The target is ribosome-binding factor A from an unclassified member of the Acidobacteriota.

Target sequence: MRARTHRVERLADLIRQELTELIEYEVKDPRVGLASVTAVDLSENLRRVRVLVRVPGDDPQRETSLVGLEAAEGFLRRELAHRLALRHTPAISFYLDQTQRDEQSEPRPQGSGGRSSGS

Starting binder sequence: QESFEELLAEAARLLDEGNFEEASKRSVLREFSDYLEREALRELREMPPESFRTFVLQWVEKMLRILERKRQQ

The predicted pose of the binder on its target:
């Protein structure tokens, strides 16, 4: 069990690293824009990976970026298989990172300037 | 038809504002044109004007990152 959990976690981290690079440097679809990966969740059977992405901009841009990322799934799976030498590449599903919405709505209602970015 | 050329013209204008090398600008415009001919046009045409401008700027920045990465290789 522990060895299997470490293998799943390590593979998930490798997938996150490769998807981060692929989405930043290899996906050319304009709809994707500057979307970036914040997290991945690989299923235990390795058949499915859920990918959280941060998308700058407003809600129309975020929706458009998801469309572009979904259109790029085939390319991304092919590249993952090649780069990680996978016999079976998981299906990829993309979701918006909820943390991004909080950051974009940064002003809390308490006085129009509530900064949470302390130092 | 007219949307296609308008999208290319806007991309060219934004590239000129970015003060990039001419060869890089030409390469990015070629990639953008190739992509627009394939499939992305519908989503971009339906995009609100401000969102469209932001996507073009982001795409230009991203394409220049890609081109710069390949030059370093």
């Amino acid at each position: 069990m522990r060895a299997r959990t470490h293998r799943v976690e390590r593979l998930a981290d490798l997938i996150r690293q490769e998807l981060t690079e692929l989405i930043e440097y290899e996906v050319k679809d304009p709809r994707v824009g500057l979307a970036s990966v914040t997290a991945v969740d690989l299923s235990e059977n390795l058949r499915r990976v859920r990918v959280l992405v941060r998308v700058p901009g407003d809600d129309p841009q975020r929706e458009t970026s998801l469309v572009g990322l979904e259109a790029a799934e085939g390319f991304l799976r092919r590249e993952l298989a090649h780069r990680l030498a996978l016999r079976h590449t998981p299906a990829i599903s993309f979701y918006l990172d909820q943390t991004q919405r909080d950051e974009q709505s940064e002003p809390r209602p308490q006085g129009s300037g509530g900064r949470s970015s302390g130092s | 038809q007219e949307s296609f050329e308008e999208l290319l013209a806007e991309a060219a204008r934004l590239l000129d504002e970015g003060n990039f090398e001419e060869a890089s600008k030409r390469s990015v415009l070629r990639e953008f044109s190739d992509y627009l001919e394939r499939e992305a046009l519908r989503e971009l045409r339906e995009m609100p004007p401000e969102s469209f401008r932001t996507f073009v700027l982001q795409w230009v920045e991203k394409m220049l990152r890609i081109l710069e990465r390949k030059r370093q290789q």

Every structure and binding effect described here was computed, and none was measured.

## Step 1

The binder first received Y35F/E43Y/L44T/K70R, spread over helices 2, 3 and 4. The starting design had no reliable placement on the target, so the old residues had no known partners. Predicted binding was essentially unchanged. The variant could not be placed reliably either, and the start was kept.

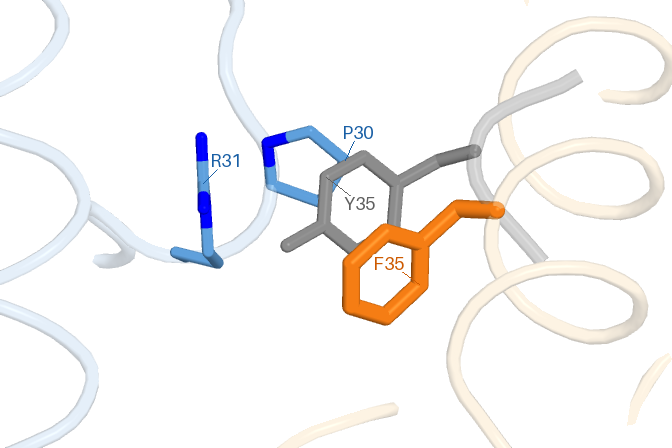
Y35F near target P30 and R31, with the old side chain gray, the new one orange and target residues blue. These views use one predicted model apiece and draw its polar contacts as dashes; the discussion ignores those that don't recur across predictions.

## Step 2

L44E/I66V put an acid in helix 3 and shortened a hydrophobic side chain in helix 4, neither at a known contact. The variant scored below the start. Its position on the target remained uncertain, so contacts cannot explain the drop.

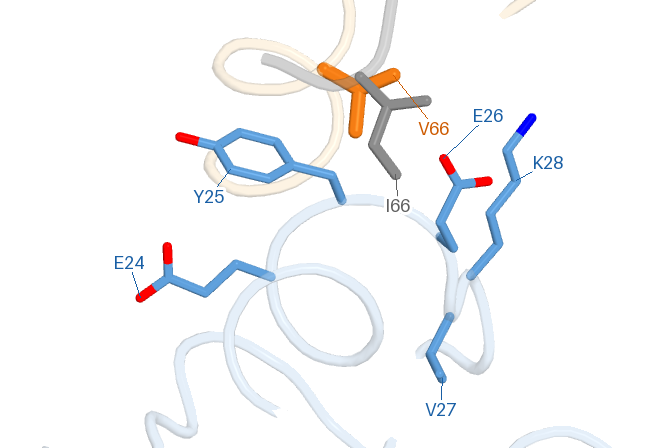
I66V with target residues E24 through K28.

## Step 3

E31S/F32R in helix 2 came with E61D/R65H in helix 4, again at sites without established partners. The calculation disfavored this set. Replacing phenylalanine with a charged arginine may have disturbed the binder's own packing, but no dependable complex emerged to show a cause.

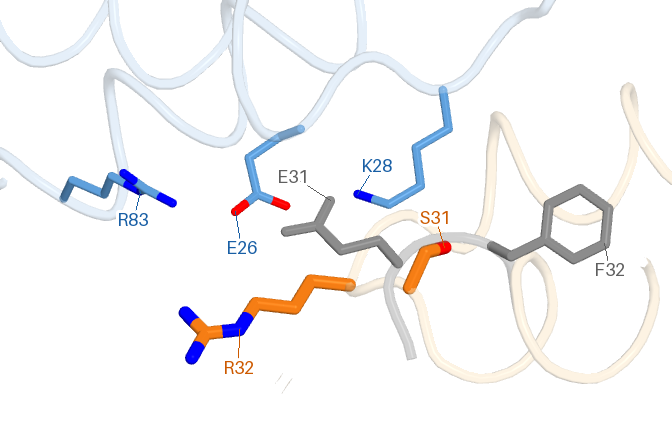
F32R and E31S with target E26, K28 and R83.

## Step 4

Y35A/E43A/F55I/W59Y made side chains smaller in helices 2, 3 and 4, where the originals had no assigned contacts. Predicted binding stayed about level, and the start remained the best design so far.

The model did, however, settle on a placement. Binder A35 lay against target P30, I55 against target Q61 and T64, and Y59 against target D29 and P30, while A43 had no lasting partner.

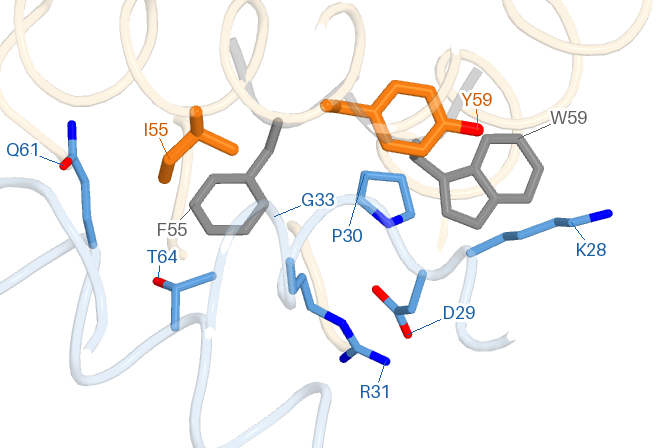
F55I and W59Y with target D29, P30, R31, Q61 and T64.

## Step 5

Y35G/T54G/F55H/W59Y altered the same three aromatics of the unplaced starting binder, along with a threonine in helix 4. This variant scored far above the start and became the best design so far, so all four substitutions were carried forward.

Binder H55 hydrogen-bonded to the backbone of target P30 and R31 and rested against R31, Q61 and T64. Binder Y59 hydrogen-bonded to the backbone of target K28 and covered P30. G54 only grazed target Q61, and G35 made no persistent contact. Loops leave backbone groups exposed, which plausibly suits rings that can both pack and hydrogen-bond. W59Y had also appeared in step 4 without a gain, so the combination seems to have mattered.

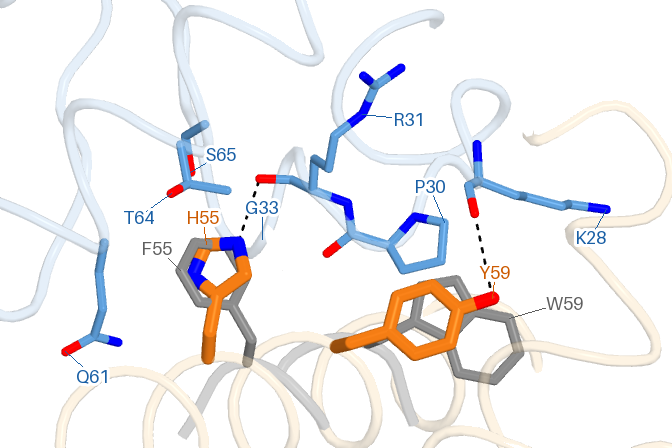
F55H and W59Y with target K28, P30, R31, Q61 and T64.

## Step 6

In L36G/S51T, the helix 2 leucine had touched target P30, while the helix 4 serine had hydrogen-bonded to target D58 and touched P60. Predicted binding was reduced.

Binder T51 kept both interactions and added target Q61, but G36 lost its contact. Binder E37 and A40 now met target P30, while binder M47 left target Q61 and T64 and binder P48 left target P60. Removing the leucine may have shifted the helices, though the threonine could also have contributed.

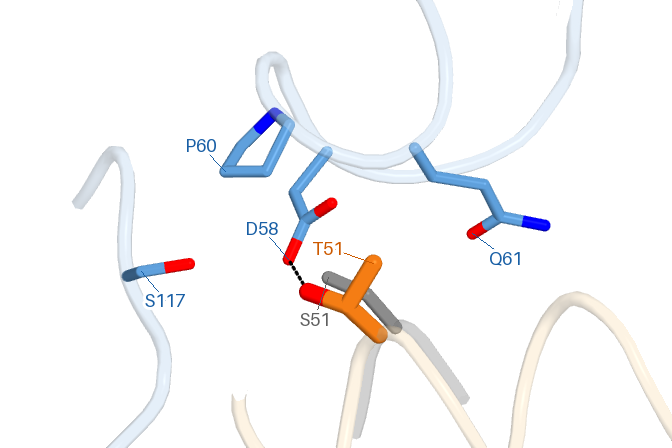
S51T with target D58, P60 and Q61.

## Step 7

Next came L29P/F32W/I66V/R69Q. Binder L29 and F32, in helix 2, had no regular partners. In helix 4, I66 had leaned on target Y25 and K28, and R69 had touched Y25 and formed a salt bridge with target E21.

The set was predicted to impair binding severely, and no reliable placement remained. Glutamine cannot form that salt bridge, valine offers less packing surface, and proline may have distorted helix 2.

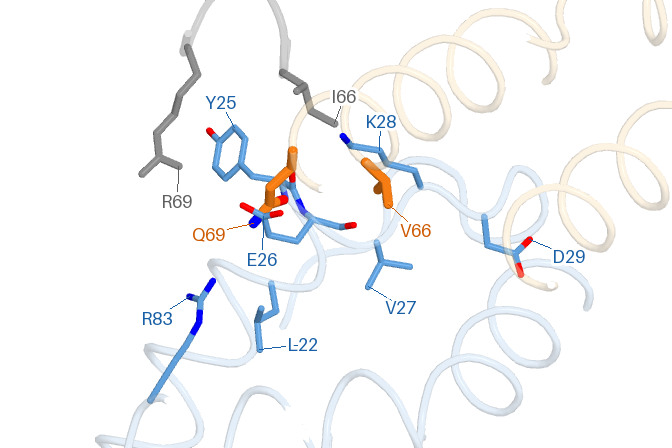
I66V and R69Q with target Y25, E26, V27 and K28.

## Step 8

L29F/Y59F/R65S/I66V changed the noncontacting L29 and three binder residues in helix 4. Y59 had bonded to the target's K28 backbone and covered P30, R65 had touched target L34, and I66 had met target Y25 and K28.

The variant scored far below the best design so far and could not be positioned with confidence. Phenylalanine lacks tyrosine's hydrogen-bonding hydroxyl, while serine and valine have shorter reach, so several small losses may have added up.

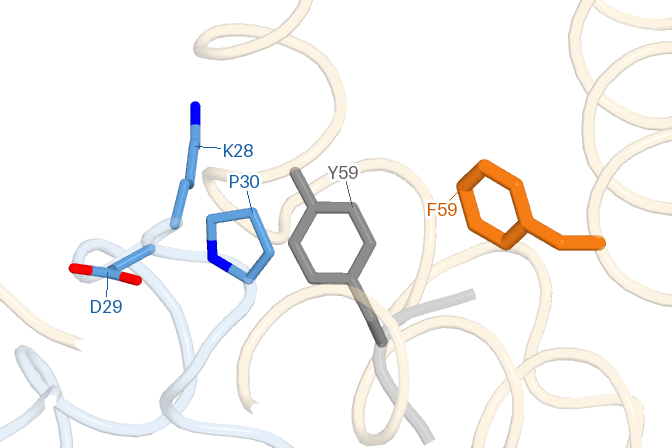
Y59F with target K28, D29 and P30.

## Step 9

S51Q/R69Q placed glutamines near opposite ends of helix 4, where the serine had bonded to target D58 and the arginine had paired with target E21. The calculation disfavored the pair.

Binder Q51 bonded to target T64 instead, and Q69 kept target Y25 without the salt bridge. Binder M47 lost target P60, Q61 and T64. New contacts from binder Q58 and K62 to target G33 apparently did not compensate. The placement survived, which suggests that R69Q alone did not account for step 7.

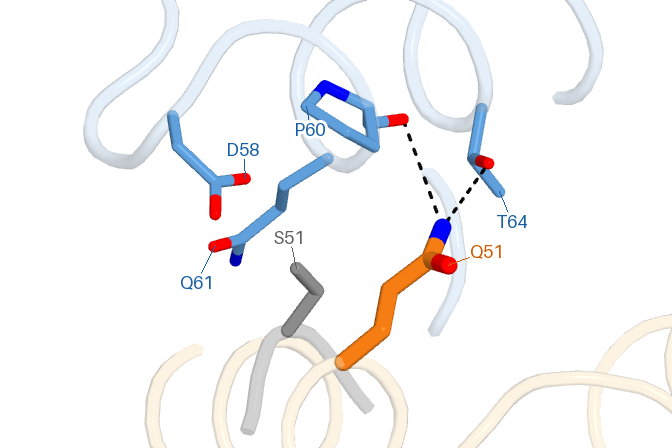
S51Q with target D58, P60, Q61 and T64.

## Step 10

L29S/L44A/S51A/Q58M again included the noncontacting L29. Binder L44 in helix 3 had touched target R31, and S51 had bonded to target D58. Binder Q58 in helix 4 had packed against target L34 and P56 and hydrogen-bonded to their backbones.

Predicted binding fell sharply, leaving no trustworthy complex. Alanine and methionine cannot reproduce those side-chain hydrogen bonds, a likely cost alongside the shortened leucines.

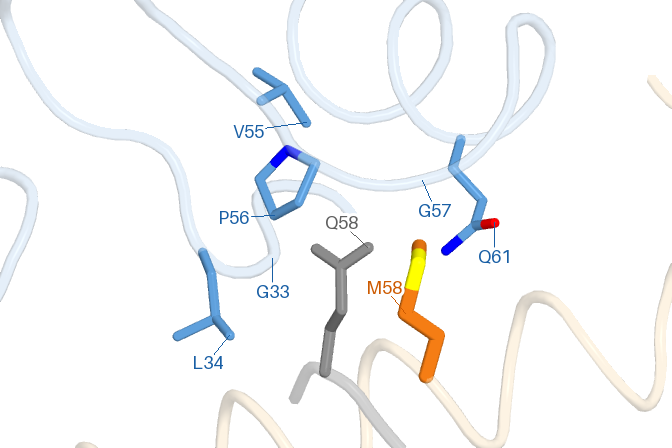
Q58M with target G33, L34, V55 and P56.

## Step 11

Y59V/R65P acted on helix 4, at the tyrosine beside target K28 and P30 and the arginine beside target L34. The pair was strongly disfavored by the calculation, and the placement became uncertain. Valine has neither ring nor hydroxyl, and a mid-helix proline may have bent the main binding helix.

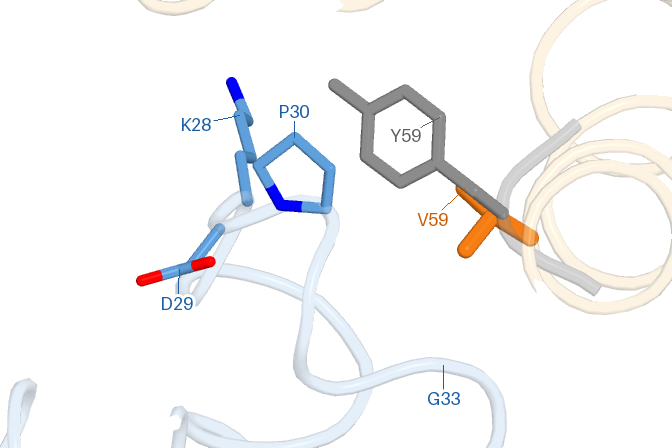
Y59V with target K28, D29 and P30.

## Step 12

L14A/L29F/M47L/H55L combined two sites without target contacts, in helices 1 and 2, with two at the interface. The binder's loop residue M47 had touched target P60, Q61 and T64, and H55 had bonded to the backbone of target P30 and R31. Predicted binding was about the same, and the step 5 design was retained.

A14 and F29 made no steady contact, L47 kept only target P60, and L55 lay against target R31 and Q61 without hydrogen bonds. Binder Y59 lost its bond to target K28, while binder K62 gained one to the target's G33 backbone. The backbone bonds from positions 55 and 59 therefore seem dispensable in this setting.

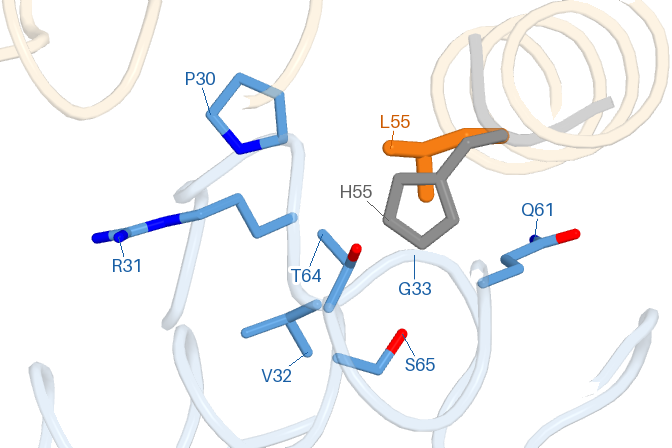
H55L with target P30, R31, Q61 and T64.

## Step 13

With L36H/G54A/E61L/I66E, the old binder residues had respectively touched target P30, grazed Q61, rested on L34, and packed against Y25 and K28. Predicted binding was greatly reduced, with no reliable placement. Polar residues at 36 and 66 may suit those nonpolar contacts poorly, but the four effects cannot be separated.

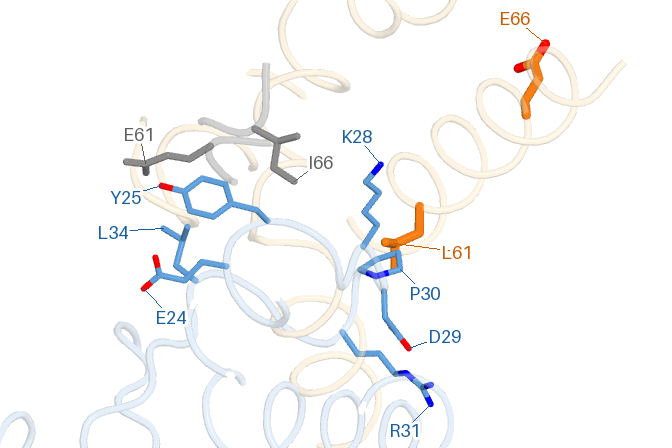
I66E and E61L with target Y25, K28 and L34.

## Step 14

L29G/L36M/P48V/E61D changed the noncontacting L29 and the binder residues touching target P30, P60 and L34, respectively. The result scored far below the best design so far and lacked a dependable position. Glycine may have loosened helix 2, losing proline may have relaxed the loop before helix 4, and aspartate may have fallen short of target L34.

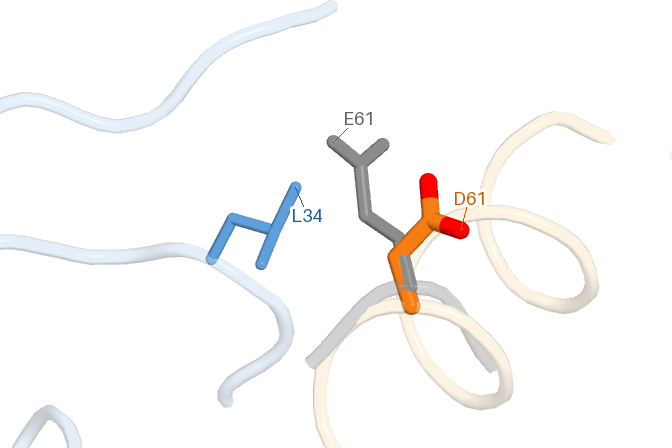
E61D with target L34.

## Step 15

P48T/Y59F/R65I/R69I replaced the binder's loop proline against target P60, its tyrosine at target K28 and P30, and its arginines at target L34 and at E21 and Y25. The calculation strongly disfavored them and found no convincing complex. The tyrosine hydroxyl, the salt bridge and two positive charges disappeared together, probably too much to lose beside a target helix rich in glutamate.

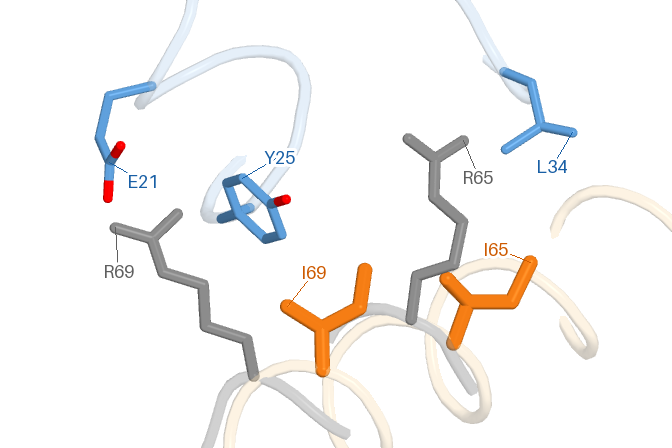
R65I and R69I with target E21, Y25 and L34.

## Step 16

L44V/Q58D/I66K/R69A involved four contacting binder residues. L44 had met target R31, Q58 the backbone of L34 and P56, I66 the pair Y25 and K28, and R69 the acid E21.

This set was predicted to impair binding greatly, and its placement was unresolved. Aspartate is shorter than glutamine and cannot donate hydrogen bonds as an amide does. The new lysine may also have repelled target K28, and alanine cannot pair with E21.

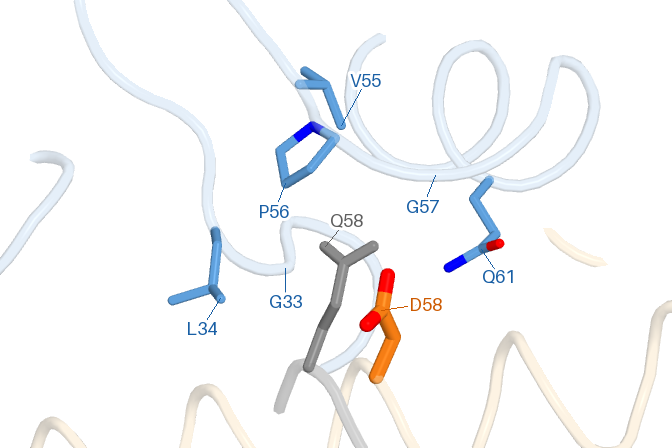
Q58D with target G33, L34, V55 and P56.

## Step 17

R26A/R42P removed arginines from helices 2 and 3, neither in steady contact with the target. Predicted binding was greatly improved. Both substitutions were carried forward into the new best design so far.

Neither new residue engaged the target. Elsewhere, binder E43 gained target V67 and binder H55 gained target V32, while binder L36 left target P30 and binder M47 and H55 left target Q61. These shifts do not explain so large a gain. Proline near the start of helix 3 may have set its angle, or the lower positive charge may have helped.

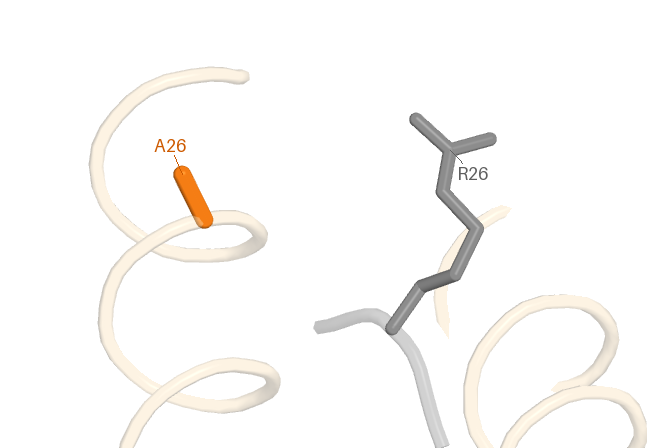
R26A, with no target residue close enough to be drawn.

## Step 18

Q58M/K62V changed neighbors on one face of helix 4. Binder Q58 had packed against target G33, L34 and P56 and bonded to the backbones of the latter two. Binder K62 had bonded to the backbone of target I23 and V27.

The variant scored far below the step 17 design and lost its defined placement. Both replacements are nonpolar, so they probably left the target's backbone groups without partners.

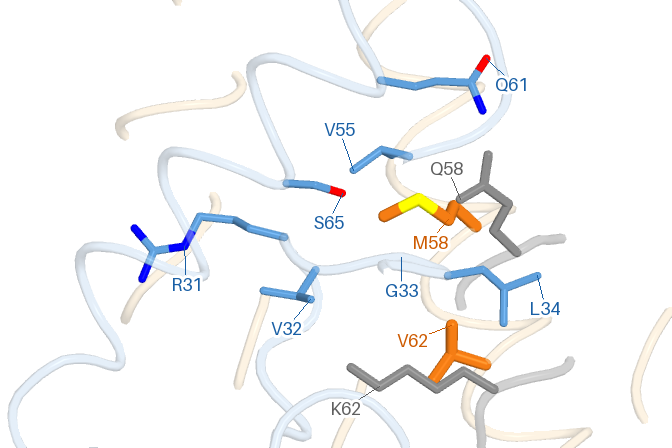
Q58M and K62V with target V32, G33, L34 and V55.

## Step 19

K62Y/R69K replaced the binder lysine bonded to target I23 and V27 and the arginine that paired with target E21 and touched Y25. Predicted binding dropped steeply, and no firm placement was found. A rigid tyrosine may not fit where the slender lysine reached the backbone. Lysine at 69 keeps the charge but has less reach than arginine, so either substitution could have contributed.

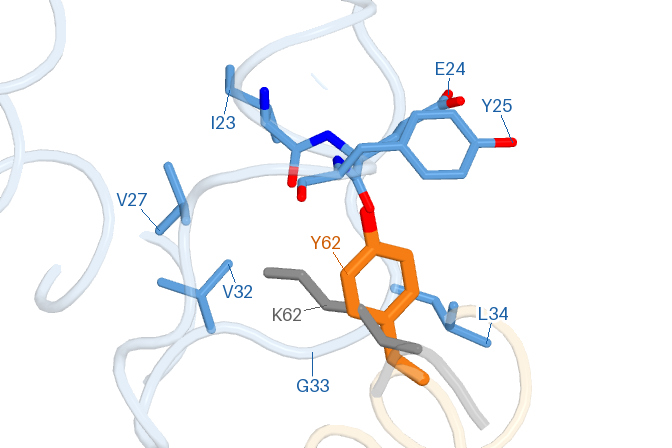
K62Y with target I23, Y25, V27 and V32.

## What the predictions favor

The best design overall came from step 17 and carried R26A/Y35G/R42P/T54G/F55H/W59Y. It scored far above the start, with a confidently modelled interface.

Final binder sequence: QESFEELLAEAARLLDEGNFEEASKASVLREFSDGLEREALPELREMPPESFRGHVLQYVEKMLRILERKRQQ

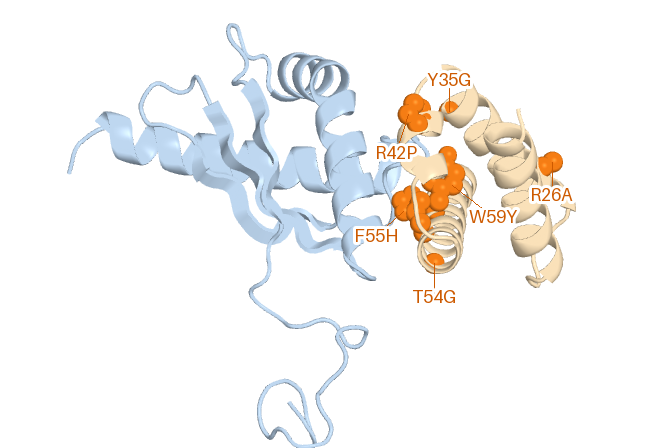
The final complex, with the target pale blue, the binder pale orange and side chains that differ from the start as orange spheres.

The predictions favor binder helix 4 lying along the target's V27 to L34 loop, with polar side chains reaching exposed backbone. On the binder, that means glutamine at 58 for target L34 and P56, lysine at 62 for target I23 and V27, and tyrosine at 59 for target K28 and P30. Position 55 needs to pack against target R31, using histidine or, in one combination, leucine. At the helix ends, the favored residues are a small serine at 51 for target D58, isoleucine at 66 for target Y25 and K28, and arginine at 69 for target E21.

Around this helix, the model places nonpolar binder residues F32, A40 and L44 on target P30, and M47 and P48 on target P60. Binder E39 and E43 form salt bridges with target R31, although E39 also sits near the like-charged target D29.

The calculations argue against stripping hydrogen-bonding groups from binder positions 58 and 62, removing the arginine at 69, shortening or charging 66, or putting proline in the middle of helix 4. They also favor attention to residues outside the interface, as R26A/R42P showed. Because substitutions always came in groups, each single-position preference remains an inference.